# Designing a minibinder against PchC

The target is the pyochelin biosynthesis editing thioesterase PchC.

Target sequence: MLRTPEPRKHPGLRLICFPPAGGSARFFQPWLRELPASVELGAVQYPGRGDRAGESPPVHLDDLVEPAAKELAERADLPLVLFGHGMGALAAFETARVLTFHHQVPPMALFVSQQVAPMDGEPHAALLYDDSPAARAHGLDGTASPESAAASRADGHAPVPPATVYADLRLAARYRYRPGPPLHCPVTALVGIHGARVTSRHAQGWRPCTTGAFTLRAMRGGPDHVVQRPEAVVAFILTSSGPVGAAARRPSHPSR

Starting binder sequence: MSKKKKKKKRSYYIFVIQEFLQVYTYYKNHDSDDGSYFKSKEERDKYMKEFEKLIKLLLKEIK

Here is the predicted structure of the unmutated complex.
């Protein structure tokens, strides 16, 4: 599930990134050149895209969260910072809950971008979507197409098939927040300030998701601000992730 | 279907279409010259047409 495009020899921190609906692990490619050698990026690859194009798209967010949490718990020898954008914000949040309360390896911090808080979503919409005869007739029910799988590049760089994009949007619409203990790690909510449907007011709804520090940050850019200005977003994540992230900004500091 | 239920269905599909268009725009802004998602302009054009076909199907659900 996790992809590590640039393995580090001596990482001090793992930054785990969850793509939006219709994104692949490649969505975070622009971040790689912005990361210091002490930070190892792990991007989550969802079923039905890239090198996983032959797998059926997931039908519930738990189908992403449970395997991601298990794999990350095995890699908790380093501090974990989780980042999610759009649908990926919900996946990152739920993964943080499983890591914290089931695996007892809480992340160092959680960053959520361009997403309404878990408890503020519209849970009824998925039933209307699943019953659409037009969606079923044209493969919009999330069933993997053999033709789309055959068109995928073996190196995992192919675009996400449009039917898989639709399945992801349905997955996000099916998400239902189950009440439970808040996180204890810091949570930061990011929003783009231009043309974005998710506003700073929506993002404030994330505050009760943690008993730790909560920060809201408006970023220049639109709904995809995280790839429009990768240098600004990465720099902010690193300075906000405590001494390990801040130390990574000092080029003269020797690292072991 | 009640008026309230029809209004919620329409709002849901408008939301889905807006999100679908955001993904469409993301991939449209990547072309063959950067080599990141598409091997050729023909592959990109074919992909974008499949996307547009699905948007048109979704638009039928809001009528």
């Amino acid at each position: 599930m996790l992809r590590t495009p640039e393995p580090r020899k001596h990482p001090g921190l793992r930054l785990i990134c969850f793509p939006p609906a219709g994104g692949s692990a490649r969505f975070f490619q622009p971040w790689l050149r912005e990361l210091p050698a002490s930070v190892e990026l792990g991007a989550v690859q969802y079923p039905g895209r890239g090198d996983r194009a032959g797998e059926s798209p997931p039908v519930h967010l738990d189908d992403l969260v449970e395997p991601a949490a298990k794999e990350l718990a095995e890699r908790a020898d380093l501090p974990l910072v989780l980042f999610g954008h759009g649908m990926g914000a919900l996946a990152a949040f739920e993964t943080a809950r499983v890591l914290t309360f089931h695996h007892q390896v809480p992340p160092m911090a959680l960053f959520v971008s361009q997403q309404v808080a878990p408890m503020d979503g519209e849970p009824h919409a998925a039933l209307l979507y699943d019953d659409s005869p037009a969606a079923r007739a044209h493969g919009l029910d999330g069933t993997a197409s053999p033709e789309s799988a055959a068109a995928s590049r073996a190196d995992g760089h192919a675009p996400v098939p449009p039917a898989t994009v639709y399945a992801d949007l349905r997955l996000a619409a099916r998400y239902r927040y189950r009440p439970g203990p808040p996180l204890h790690c810091p949570v930061t909510a990011l929003v783009g300030i231009h043309g974005a449907r998710v506003t700073s007011r929506h993002a404030q709804g994330w505050r009760p998701c943690t008993t730790g520090a909560f920060t809201l940050r408006a970023m220049r850019g639109g709904p995809d601000h995280v790839v429009q200005r990768p240098e600004a977003v990465v720099a902010f994540i690193l300075t906000s992730s405590g001494p390990v992230g801040a130390a990574a900004r000092r080029p003269s500091h020797p690292s072991r | 279907m009640s008026k309230k239920k029809k209004k919620k269905k329409r709002s849901y599909y408008i939301f889905v279409i807006q999100e679908f268009l955001q993904v469409y725009t993301y991939y449209k802004n990547h072309d063959s010259d950067d080599g990141s998602y598409f091997k050729s302009k023909e592959e990109r054009d074919k992909y974008m047409k499949e996307f547009e076909k699905l948007i048109k199907l979704l638009l039928k659900e809001i009528k």

All structures and outcomes here are computed predictions rather than measurements, and real binding may differ.

## 1. K9→Y

K9, in the binder's first helix, only grazes target L128. Think of K9→Y as a neutral mutation for predicted binding. The tyrosine rests against target H124 and L128, but the added contact apparently counts for little. The starting design remains the baseline.

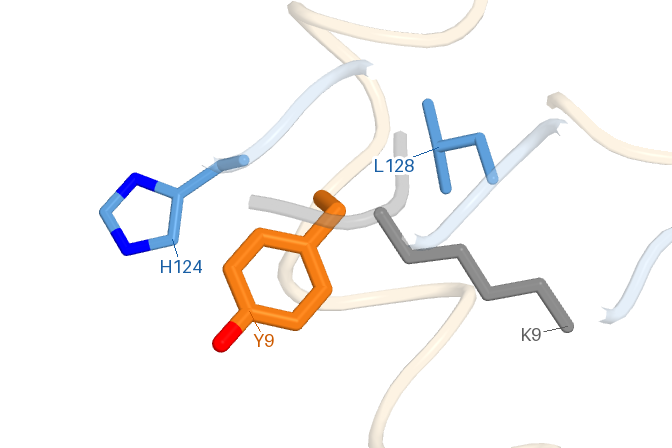
K9→Y beside target H124 and L128, with the old side chain gray, the new one orange and target residues blue. Only one of the repeated predictions is pictured each time, with dashes for its possible hydrogen bonds; the description keeps to bonds found in a majority of the models.

## 2. K5→R

Binder K5, a helical turn earlier, also just brushes target L128. As a result of K5→R, predicted affinity is neither gained nor lost. The arginine keeps the positive charge and finds no lasting partner, which suggests a peripheral position. K5 stays.

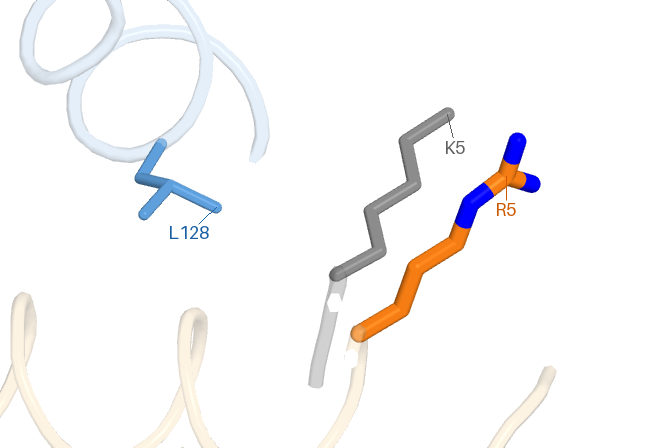
K5→R with target L128.

## 3. V23→M

Further along the first helix, binder V23 sits against target G22 and V165. The V23→M mutant, modelled in complex with the target, is seemingly a much weaker binder. Methionine keeps G22 but loses V165, and new contacts from binder Y26 and H30 to target V227 do not compensate. The site probably suits a short, branched side chain better than a long one. V23 stays.

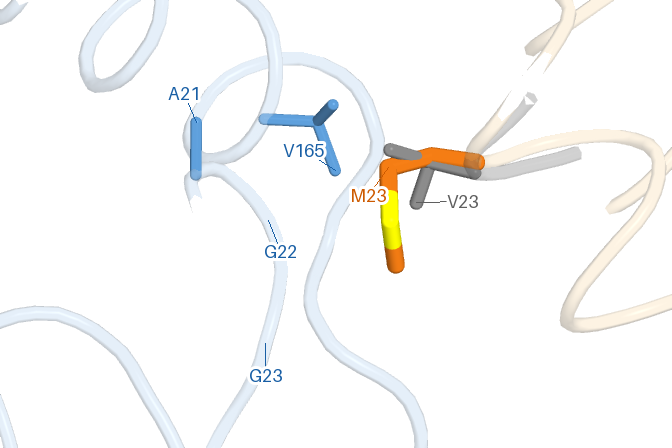
V23→M with target A21, G22, G23 and V165.

## 4. Y37→W

Y37, in the loop between the binder's helices, lies against target R26 and P159. Summary for Y37→W: a predicted setback. Tryptophan keeps those partners and adds target H157 and A158, while binder Y26 reaches target V227. The contacts do not explain the loss, though the larger ring may strain the loop. The baseline is unchanged.

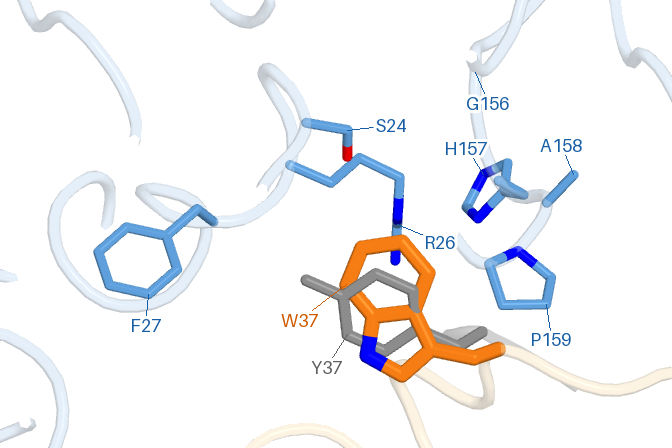
Y37→W with target R26, H157, A158 and P159.

## 5. Y12→D

Binder Y12, in the first helix, leans on target Y129. Our model suggests that Y12→D does not appreciably affect recognition of the target. Aspartate touches target L128 instead, and binder V16 also picks up L128. The aromatic ring seems dispensable, but the mutation brings no advantage and is not kept.

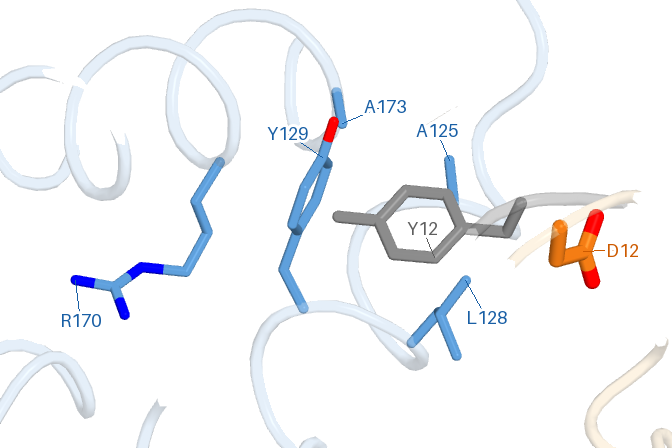
Y12→D with target L128, Y129 and R170.

## 6. F51→Y

F51, in the binder's second helix, nestles against target P162 and V165. Expected effect on affinity, F51→Y: strongly detrimental. Tyrosine holds only P162. Binder Y27 also loses its hydrogen bond to the target G22 backbone and its packing with V160, and binder K39 leaves target R153. The added hydroxyl probably fits this nonpolar patch poorly and unsettles its surroundings. F51 stays.

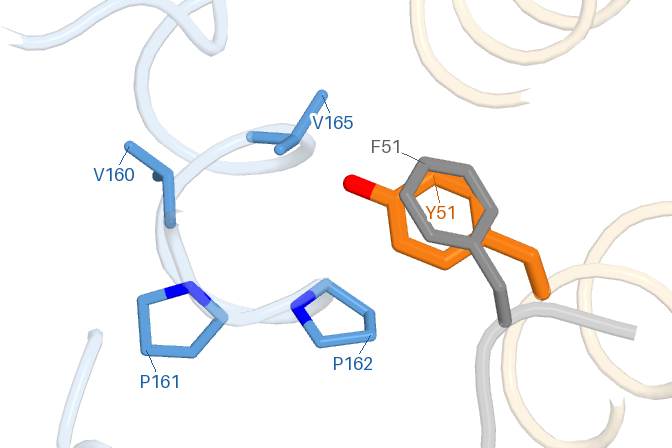
F51→Y with target V160, P161, P162 and V165.

## 7. Y12→K

This mutant puts a positive charge in place of binder Y12, the neighbour of target Y129. Think of Y12→K as making no real difference to predicted binding. Lysine, like aspartate, contacts target L128. Since opposite charges fare alike, electrostatics probably matter little here. The baseline keeps Y12.

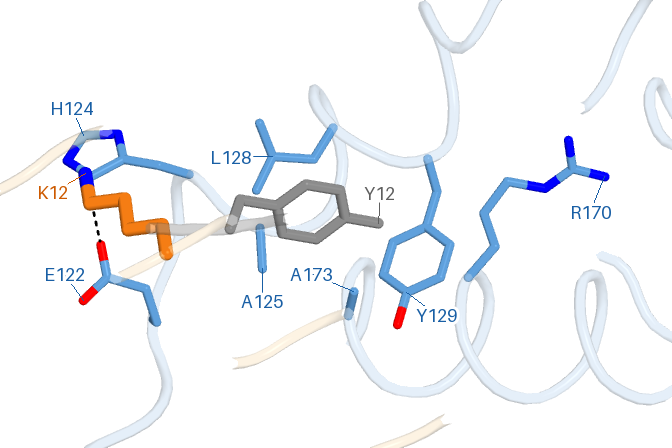
Y12→K with target E122, H124, L128 and Y129.

## 8. L57→F

Binder L57, in the second helix, touches target H138 and L140. As a result of L57→F, predicted affinity is lost. The ring keeps these partners and adds target A134 and A135, but binder Y27 no longer packs against target V160, nor binder K39 against target R153. The extra bulk may shift the binder at the expense of contacts elsewhere. L57 stays.

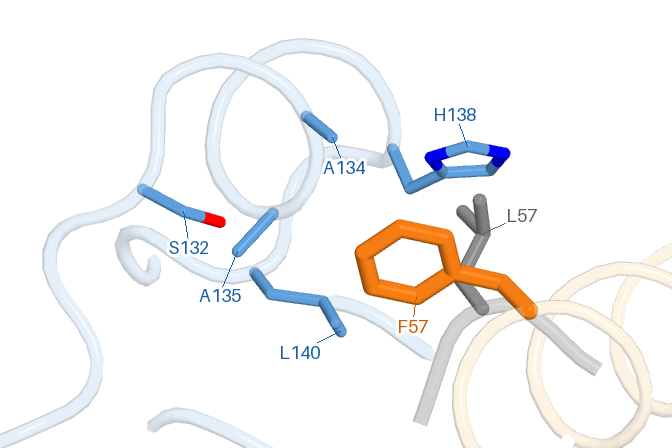
L57→F with target A134, A135, H138 and L140.

## 9. K39→P

In the binder's loop, K39 lies alongside target R153. Modelled with the target, the K39→P mutant appears to be a weaker binder. Proline makes no persistent contact, and binder Y47 loses its packing with target V160, although binder Y26 gains target V227. Proline's short reach or its rigid backbone could be responsible. K39 is retained.

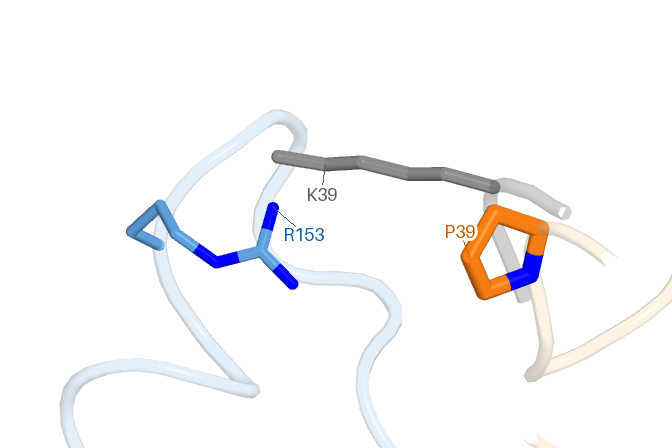
K39→P with target R153.

## 10. Y27→W

Binder Y27, in the first helix, hydrogen bonds to the backbone of target G22 and V160 while resting on P159 and V160. Summary for Y27→W: a large predicted setback. Tryptophan keeps only the P159 contact, and binder Y26 gains target V227. The indole lacks tyrosine's hydroxyl and is probably the wrong shape to reach the same backbone groups. Y27 stays.

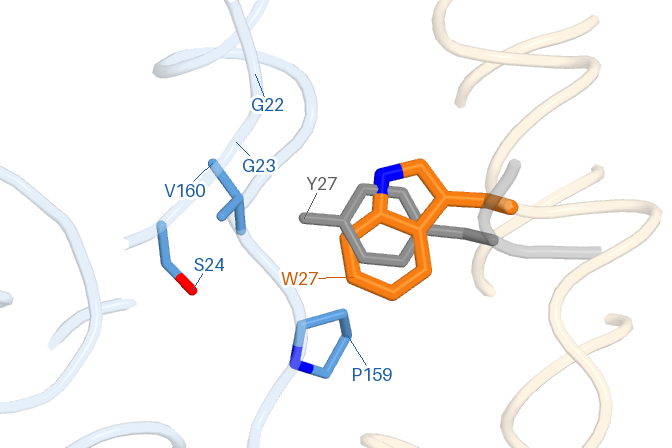
Y27→W with target G22, P159 and V160.

## 11. G35→F

G35, in the binder's loop, has no side chain and no stable contact with the target. Our model suggests that G35→F enhances recognition of the target. Phenylalanine settles against target R26 and Q29. These polar residues have nonpolar stems and flat end groups that a ring can cover, which likely accounts for the gain. This mutant becomes the baseline.

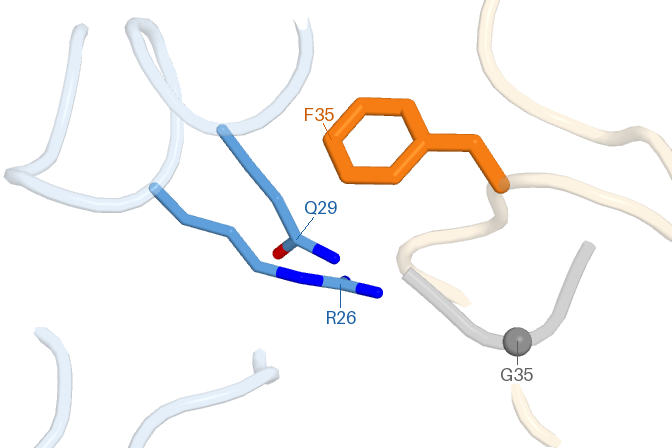
G35→F with target R26 and Q29, the old binder overlaid on the new pose.

## 12. F51→T

Here a small polar residue replaces binder F51, whose ring meets target P162 and V165. Expected effect on affinity, F51→T: strongly detrimental. Threonine loses touch with the target, and contacts along the first helix rearrange. Binder Y12 gains target L127, and binder F15 and V16 gain target L169, while binder K9 and Y13 lose target L128, and binder V16 loses target Y129. Taken with F51→Y, this suggests a need for a large, wholly nonpolar side chain. F51 stays.

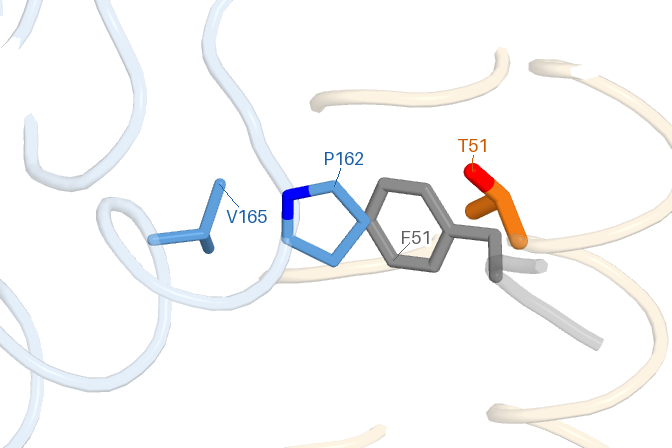
F51→T with target P162 and V165.

## 13. L57→I

In the current baseline, binder L57 contacts target A134 and H138. Think of L57→I as neutral for predicted binding. Isoleucine keeps the same partners, so the site seems to accept an aliphatic residue of equal size more readily than the bulkier phenylalanine. The mutation is not carried forward.

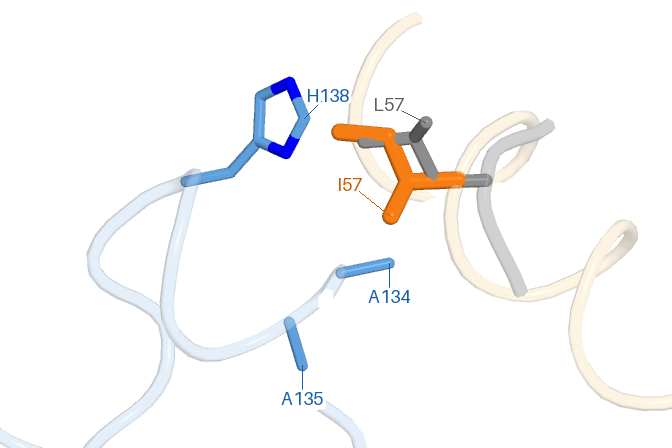
L57→I with target A134, A135 and H138.

## 14. K5→E

Binder K5 has no consistent target partner in this baseline, and glutamate reverses its charge. As a result of K5→E, predicted affinity neither rises nor falls appreciably. Glutamate also stays clear of the target, which probably explains the indifference. K5 remains.

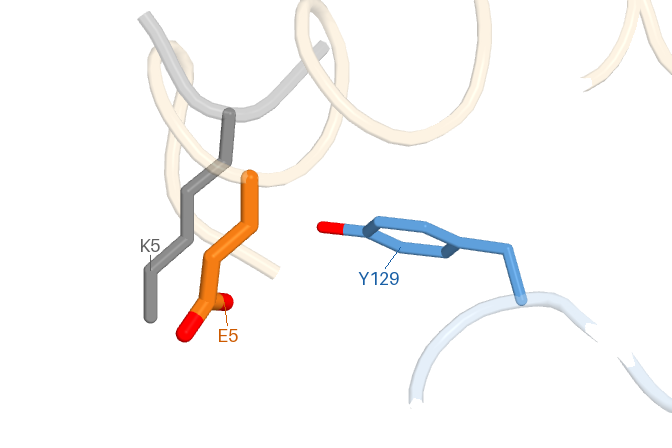
K5→E with target Y129.

## 15. F20→M

Binder F20, in the first helix, presses against target V165, Y166 and L169. The F20→M mutant, modelled in the complex, is seemingly a stronger binder. Methionine keeps the same partners, while contacts nearby shift. Binder K9 moves from target L128 to Y129, binder Y12 trades target A125 and L128 for A126, and binder V16 gains target Y166. The slimmer, flexible side chain may let the helix seat more comfortably. F20→M joins G35→F in the baseline.

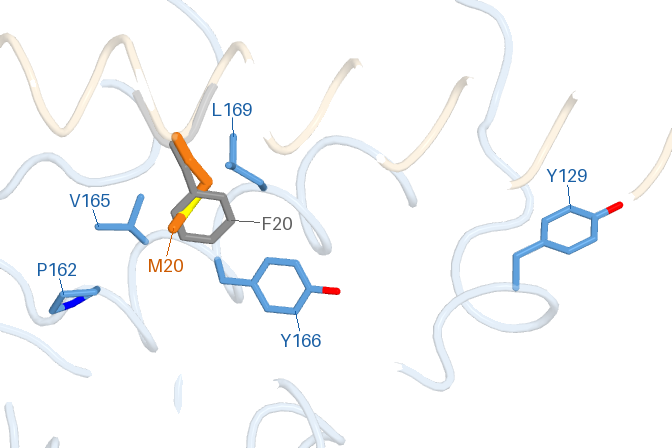
F20→M with target Y129, V165, Y166 and L169.

## 16. K5→E

The charge reversal now comes on the M20 baseline, where binder K5 skims target Y129. Summary for K5→E: a neutral change in predicted binding. Glutamate makes the same faint contact, again suggesting that charge matters little at this edge. The baseline is unchanged.

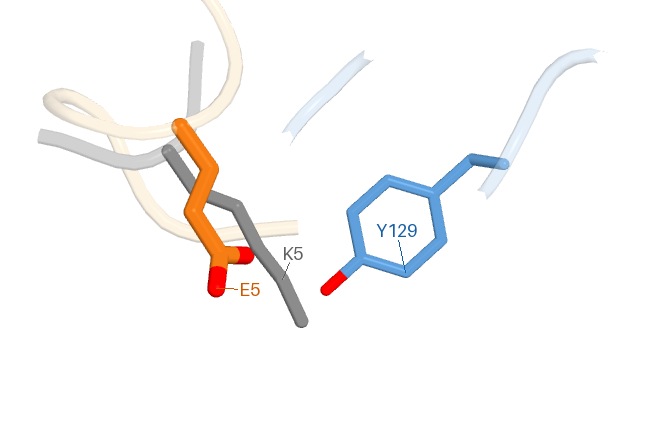
K5→E with target Y129.

## 17. L58→Y

Binder L58, in the second helix, rests on target Y166. Our model suggests that L58→Y hinders recognition of the target. Tyrosine touches target A134 and Y166 and hydrogen bonds to the latter, while binder Q22 gains packing and a hydrogen bond with target D224. However, binder M20 loses target Y166. The new polar contacts may not repay the disturbed hydrophobic packing. L58 stays.

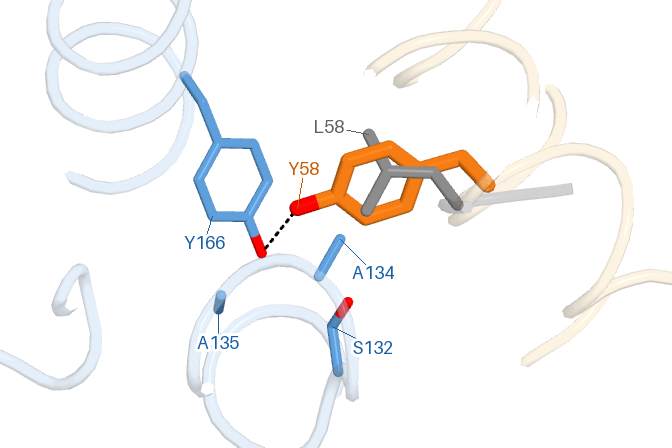
L58→Y with target S132, A134, A135 and Y166.

## What PchC wants from a binder

The best design carries G35→F + F20→M and is predicted to bind far better than the starting design.

Final binder sequence: MSKKKKKKKRSYYIFVIQEMLQVYTYYKNHDSDDFSYFKSKEERDKYMKEFEKLIKLLLKEIK

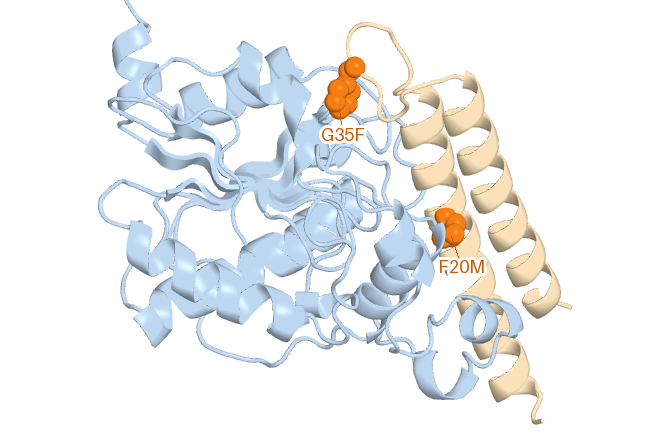
The final complex, with the target pale blue, the binder pale orange and the side chains from G35→F + F20→M as orange spheres.

The predictions favor closely fitted nonpolar side chains over target P162, V165, Y166 and L169. On the binder, that means flexible methionine at 20, compact valine at 23, phenylalanine at 51 and leucine at 58. Leucine and isoleucine serve about equally at 57.

Beside this patch, they favor tyrosine at binder position 27, hydrogen bonded to the backbone of target G22 and V160. In the binder's loop, they favor F35 against target R26 and Q29, Y37 against target R26 and P159, and lysine over proline at 39. The final model also has salt bridges from binder E19 and E43 to target R197 and R153, respectively, and a hydrogen bond from binder Y47 to the target V160 backbone, though no mutant tests these positions. Binder positions 5, 9 and 12 seem indifferent to the changes tried.

The predictions disfavor the bulkier residues tried at binder positions 23, 27, 37, 57 and 58, and hydroxyl-bearing ones at 51. Several of these mutants add contacts yet are predicted to bind more weakly, so a new contact seems most useful when it leaves the existing fit intact.